# Antibody Fv variants against NifU-like protein

The target is NifU-like protein: MQYTEKVMEHFMNPHNVGVIENPSGYGKVGNPSCGDIMEIFIKVEDNIITDVKFRTFGCASAIASSSVSTELIMGKTVDEALALTNKKVVEALGGLPPVKMHCSVLAEEAIKLAIEDYLSKKDKKEEK

The starting Fv, with VH and VL each numbered sequentially: VH: QVQLQQWGAGLLKPSETLSLTCAVYGGSISDYLWSWIRQPPGKGLEWIGEILDDGSTNYNPSLKSRVTMSVDTSKNQFSLKVSSVTAADTAVYFCARTIYVIGGPDVWGKGTTVTVSS VL: QSVLTQPPSASGTPGQRVSISCSGSSSNLGSSDVWWYQQLPGTAPKLLIFHDSFRPSGVPDRFSGSKSGTSASLAISGLRSEDEADYYCAAWDHSLGARVFGTGTKVTVL

Co-folded model of the target and the binder:
Amino acid sequence: MQYTEKVMEHFMNPHNVGVIENPSGYGKVGNPSCGDIMEIFIKVEDNIITDVKFRTFGCASAIASSSVSTELIMGKTVDEALALTNKKVVEALGGLPPVKMHCSVLAEEAIKLAIEDYLSKKDKKEEK
Amino acid sequence: QVQLQQWGAGLLKPSETLSLTCAVYGGSISDYLWSWIRQPPGKGLEWIGEILDDGSTNYNPSLKSRVTMSVDTSKNQFSLKVSSVTAADTAVYFCARTIYVIGGPDVWGKGTTVTVSS
Amino acid sequence: QSVLTQPPSASGTPGQRVSISCSGSSSNLGSSDVWWYQQLPGTAPKLLIFHDSFRPSGVPDRFSGSKSGTSASLAISGLRSEDEADYYCAAWDHSLGARVFGTGTKVTVL
């Protein structure tokens, strides 16, 4: 089997699937190289990520990467979540096939965009 | 159970704009990814593109310059337009849903036959 | 130009096993999962297999899928007359930036 037991668990029973109405931050990544669409929604309270949801349309490894990534950032500070790397995603999954490594990069990018969206909104509010 | 009903004009002249609509029953348009796929007579399937409820799209690059998709969340519908049609656009056009776990079209409409005359 | 090539036809008698190949490249099957669709005459395609080998609810386990390298296969065991249909593989092609379908295989039950 090409996929680890952890990849299969997260693909078959993904964690934190859904959307957040009026999220603190939203990230969406589409990549012509893989055709996956990955959406991440975060809620932030007092610099802590208190809720995370995802919706991923794509391959099994993209779904697993999204699922595990939401677990990795839940309860973390904004700075800790921003520091999440694709290497950490791959470690949490017990590895990915070489041809699927881009799915962990995509997950890292989607989370970064969601946090950047939050920070952009926070900066505008503070300017007022 | 999600069901799709589609309609639109079936006979067009060259240079006209193809316009098709797909209505979603048994689910919300905001829950899934929506796509259009076509099949010329006696031939295989061609993916045209896909759309999310926020209006963001991903089109087949071979058709991108002529294709527009849209959603109407209040009517629970999504639509396809193909401009400047030719005989090569003659096909059965299907709307379809993609659910996140499946990652590809899993529920299909029954198809609309579109013929572009000479 | 189809980037996913299938045999144009396959046949068997009731109860036999029929396999359908799908040949691709590193830009599609080499990196993308594969989906399989059944199209009965005059109807829309129906999903049989997703993510290489999984079946949606309601698809019998006599349908099975596999993928290795740049090739994929759909197998139909215990062939039945209602299996007479066209079968298509599908994948994402990262060079084209599009979802692609195979050339299709007509299965005939003798």

All structures and binding outcomes here come from computation rather than experiment.

1. How do VH Y100D and VL H94S together compare with the start? Prediction: The pair is superior by the score and becomes the reference, the design that subsequent replacements build on. Tyrosine at VH 100 lies against target V17 and F57, whereas aspartate meets target R55 and F57, plausibly suiting the arginine's positive charge. VL 94 loses a faint contact with target S33. This step alone cannot apportion the credit.

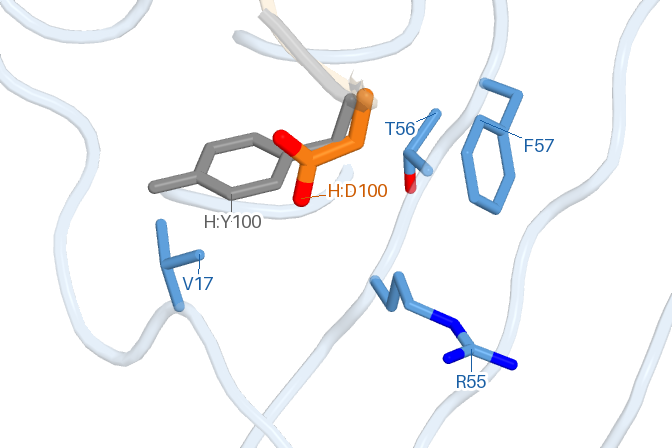
VH Y100D beside target V17, R55, T56 and F57, with the old side chain gray, the new one orange and target residues blue. In every panel, a dashed line is a polar contact in that particular model; the text goes by what most predictions agree on, which may be fewer bonds.

2. What does VL S32G do in CDR-L1? Prediction: The modelled interaction gets weaker, so serine stays. Both residues only graze target K100, but neighboring VL S31 loses its backbone hydrogen bond to that lysine. Glycine's flexibility may unsettle the loop.

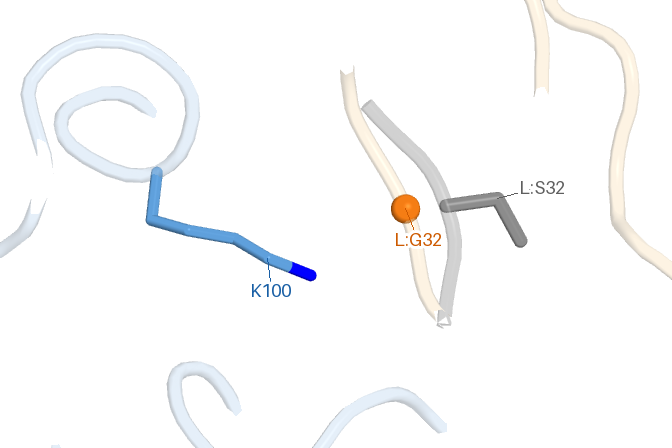
VL S32G near target K100.

3. How does VH G103L fare with VL W92M? Prediction: The calculation strongly disfavors the pair, and the reference stands. Beforehand, VL W92 covers target P32, C34 and G35, while VH G103 just reaches target G58. The variant cannot be placed reliably, so its contacts are unknown. Losing the broad ring, crowding the glycine site, or both could be responsible.

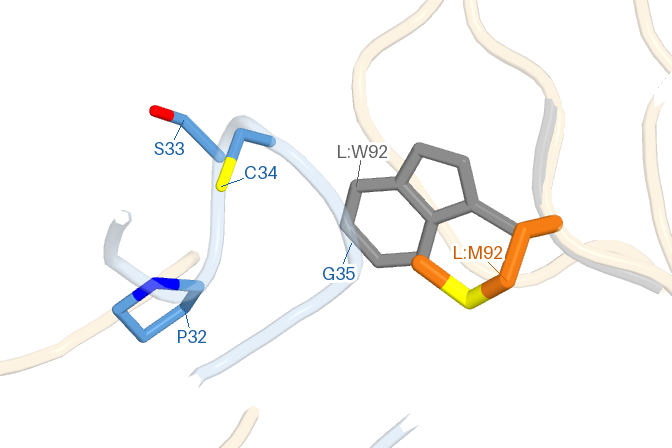
VL W92M overlaid on the reference pose, with target P32, S33, C34 and G35.

4. What follows from VH V101L in CDR-H3? Prediction: Computed binding is improved, and leucine is carried forward. Valine only brushes target F11, T56 and I63, whereas leucine settles against target P14 and I63. Its extra length probably brings this hydrophobic patch within reach.

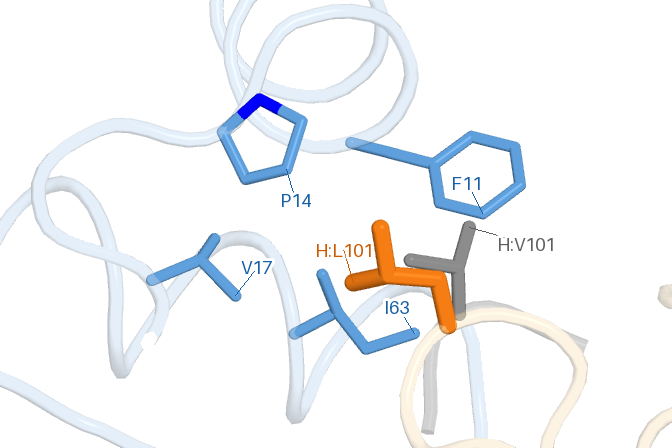
VH V101L among target F11, P14, V17 and I63.

5. What is the effect of VH G103S? Prediction: It is far inferior by the score, and glycine remains. Glycine sits at the edge of contact with target G58, and serine leaves no dependable model of the complex. Since even this small side chain is costly, the site may lack room or require a backbone shape peculiar to glycine.

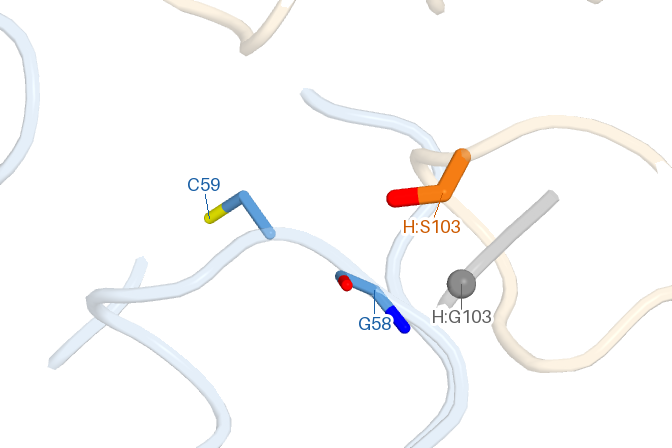
VH G103S overlaid on the reference pose, with target G58 and C59.

6. How does VH T98W compare with the reference? Prediction: It is disfavored by the calculation and dropped. Threonine hardly meets target F57, while tryptophan rests against it. The added contact does not explain the result, though the bulky ring might strain CDR-H3.

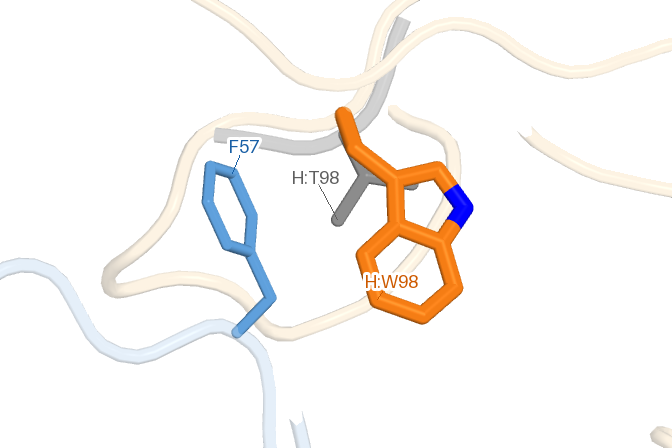
VH T98W beside target F57.

7. What happens with VH I99N, next along that loop? Prediction: The modelled interaction gets stronger, and asparagine joins the reference. The hydrophobic and polar side chains alike only skim target F57, so the contacts leave the gain unexplained.

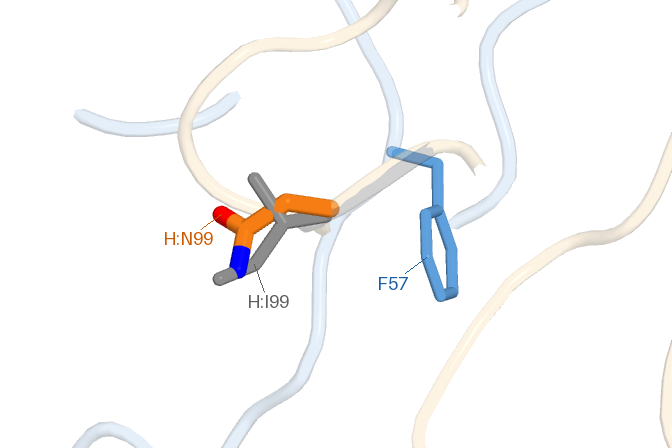
VH I99N beside target F57.

8. What if VH D100Y restores the starting residue? Prediction: Computed binding is reduced, so aspartate stays. Tyrosine regains target V17 and keeps F57 but gives up R55. This isolates a benefit of aspartate, perhaps its charge complementarity with the arginine.

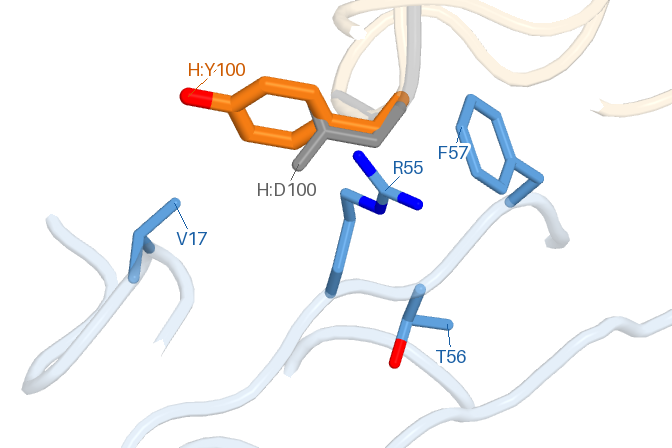
VH D100Y with target V17, R55, T56 and F57.

9. How do VL F54V and VL G97D perform together? Prediction: They are inferior by the score, and neither is kept. In CDR-L2, phenylalanine spans the target's helical M8, F11 and M12, but valine reaches only F11. VL 97 goes from marginal to closer contact with target P32. Lost hydrophobic coverage is a likely cause, though the two effects are not separated.

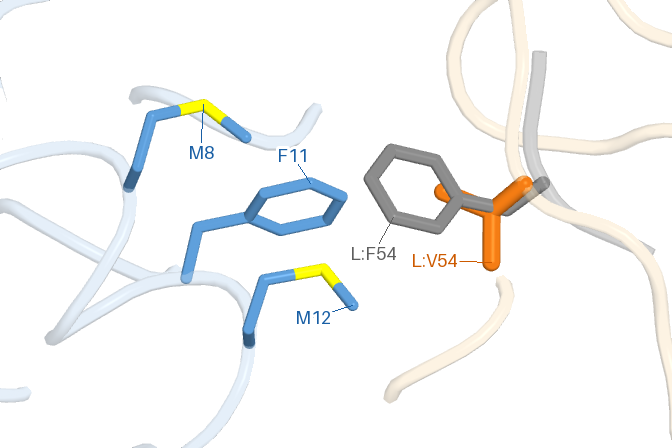
VL F54V facing target M8, F11 and M12.

10. What results from VH S56Y plus VL S31R? Prediction: The calculation favors the pair, and both enter the reference. In CDR-H2, VH 56 trades a hydrogen bond to target K28 for packing against the target's strand residues K28 and I37. VL 31 keeps its backbone hydrogen bond to target K100. The ring's larger surface may help, but the arginine could also contribute.

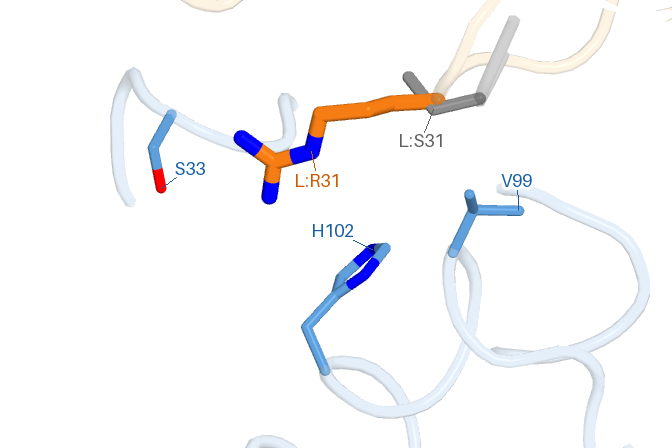
VL S31R near target S33, V99 and H102.

11. What about VH D100L with VL R31S? Prediction: The combination is expected to be deleterious and is set aside. Leucine contacts target V17, R55 and T56 but loses F57, while the backbone bond from VL 31 to target K100 persists. VH D53 gains a salt bridge to target R55, which apparently cannot compensate.

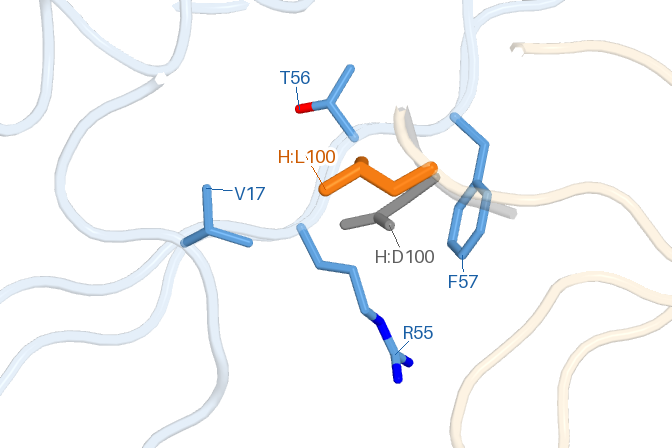
VH D100L with target V17, R55, T56 and F57.

12. How does VH L101F fare? Prediction: It is superior by the score and is retained. Leucine in the current reference leans on target P14, whereas phenylalanine engages target F11. Pairing two aromatic rings may suit this helical surface better.

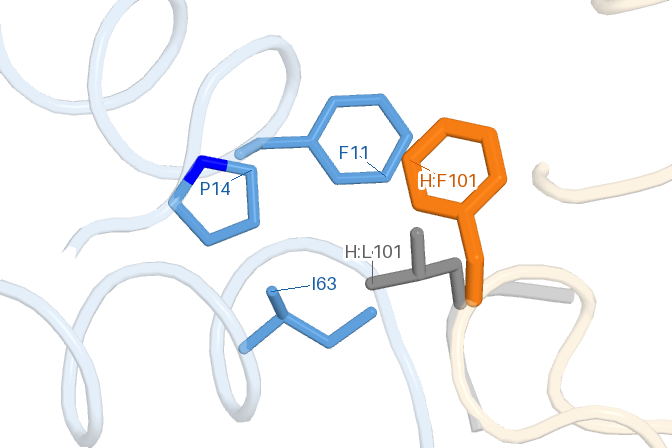
VH L101F among target F11, P14 and I63.

13. What does VH D100L do on its own? Prediction: The modelled interaction gets much weaker, and the reference holds. Leucine stays against target R55 but exchanges F57 for T56. As with tyrosine, removing the negative charge beside the arginine may be costly, here compounded by the lost aromatic contact.

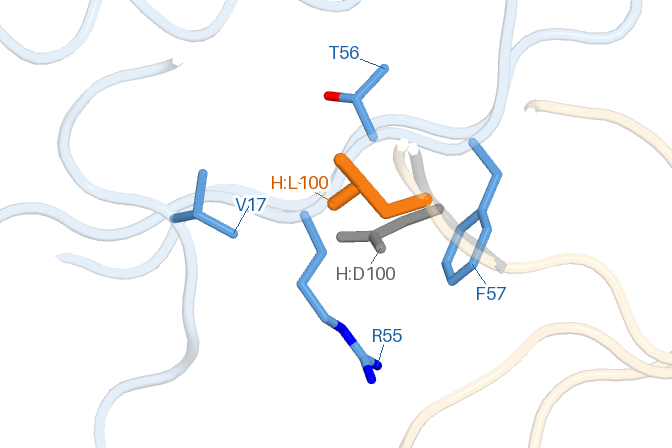
VH D100L beside target V17, R55, T56 and F57.

14. What comes of VL H51Y in CDR-L2? Prediction: It is strongly disfavored by the calculation, so histidine stays. Histidine fits against target F11, C59 and A60. Tyrosine keeps the first two, loses A60, adds target G58 and I63, and hydrogen-bonds to the G58 backbone. Meanwhile, VL D33 loses contact with target C59, suggesting that the larger ring disturbs a snug arrangement.

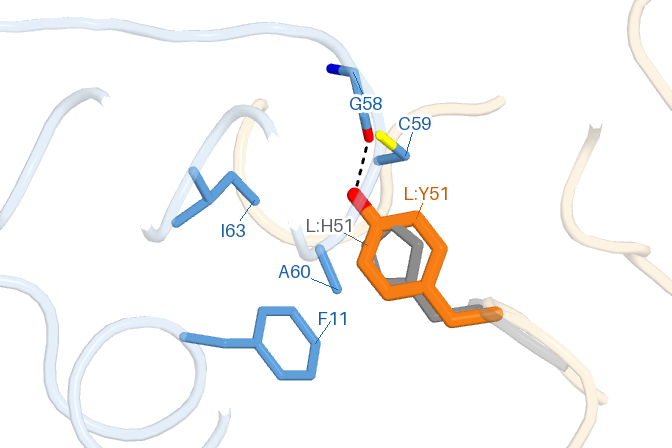
VL H51Y with target F11, G58, C59, A60 and I63.

15. How does VH D54Y affect the complex? Prediction: Computed binding is reduced, and the replacement is discarded. Aspartate forms a salt bridge with target K28, despite lying near the similarly charged target E39. Tyrosine makes only glancing contacts with target Y26, E39 and R55. The bridge seems to be worth more than relief from repulsion.

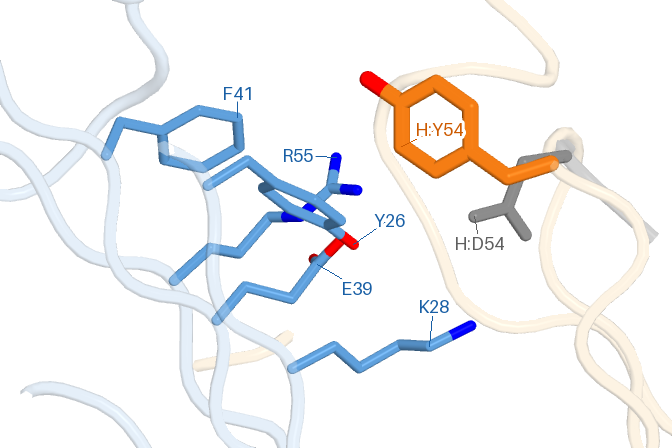
VH D54Y near target Y26, K28, E39, F41 and R55.

16. What do VH L33I and VL D33E do together? Prediction: They are inferior by the score, leaving the reference unchanged. VH 33 keeps target F57 but loses I37, while VH L52 shifts the opposite way. VL 33 still contacts target C59 and bonds to the A60 backbone, but swaps its salt bridge with target K100 for a hydrogen bond to target Y3. VL R31 also gains target V99, and VL H51 loses target A60. The missing bridge may matter, although neither replacement is tested alone.

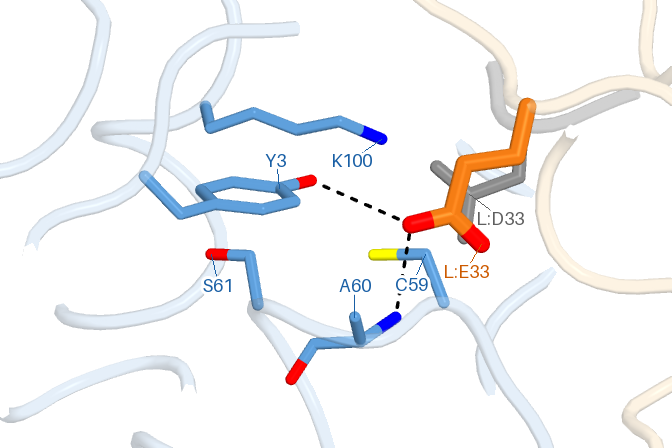
VL D33E with target Y3, C59, A60, S61 and K100.

17. What is the outcome of VH D100P with VL H51P? Prediction: The pair is expected to be highly deleterious and is not adopted. VH 100 still meets target R55 and F57, but VL 51 loses target C59. Elsewhere, VH F101 moves from target F11 to P14 and V17, VH Y56 leaves target K28, and VH L52 gains target I37. Proline restricts the backbone, so either replacement might reshape its loop, and the acidic charge is also gone.

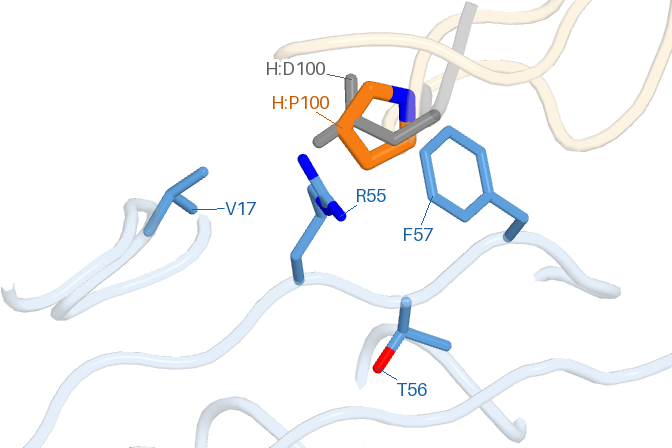
VH D100P with target V17, R55, T56 and F57.

The best design overall is the reference from step 12, carrying VH S56Y, I99N, Y100D and V101F with VL S31R and H94S. It is far superior to the start by the score, and its interface is modelled with confidence.

Its sequence is: VH: QVQLQQWGAGLLKPSETLSLTCAVYGGSISDYLWSWIRQPPGKGLEWIGEILDDGYTNYNPSLKSRVTMSVDTSKNQFSLKVSSVTAADTAVYFCARTNDFIGGPDVWGKGTTVTVSS VL: QSVLTQPPSASGTPGQRVSISCSGSSSNLGRSDVWWYQQLPGTAPKLLIFHDSFRPSGVPDRFSGSKSGTSASLAISGLRSEDEADYYCAAWDSSLGARVFGTGTKVTVL

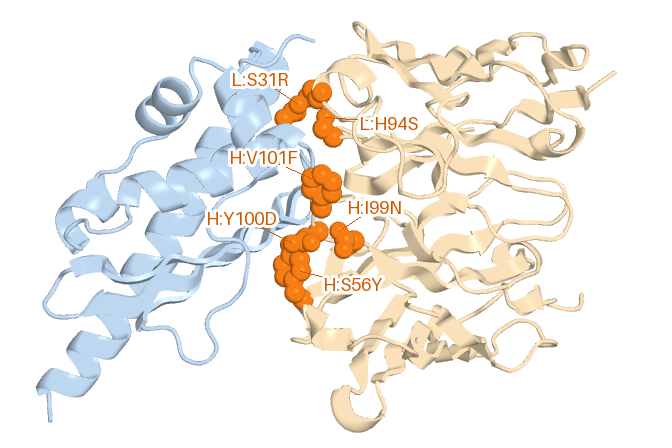
The final complex, with the target pale blue, the binder pale orange and side chains that differ from the start as orange spheres.

Along the target's strands, the predictions favor acidic residues beside basic ones: VH D54 at target K28 and VH D100 at target R55. Hydrophobic coverage of target I37 and F57 comes from VH L33, L52 and Y56, the last favored only as tested with VL R31. Aromatic side chains, VH F101 and VL F54, suit the helix around target F11, while VL W92 covers the target loop from P32 to G35. Near target C59 and A60, the models favor keeping VL H51 and VL D33, which also bridges to target K100.

The predictions also favor glycine at VH 103, asparagine over isoleucine at VH 99, and serine over glycine at VL 32. They argue against large rings at VH 98 or VL 51, uncharged bulk at VH 54 or VH 100, and the paired prolines at VH 100 and VL 51, even where these create new contacts.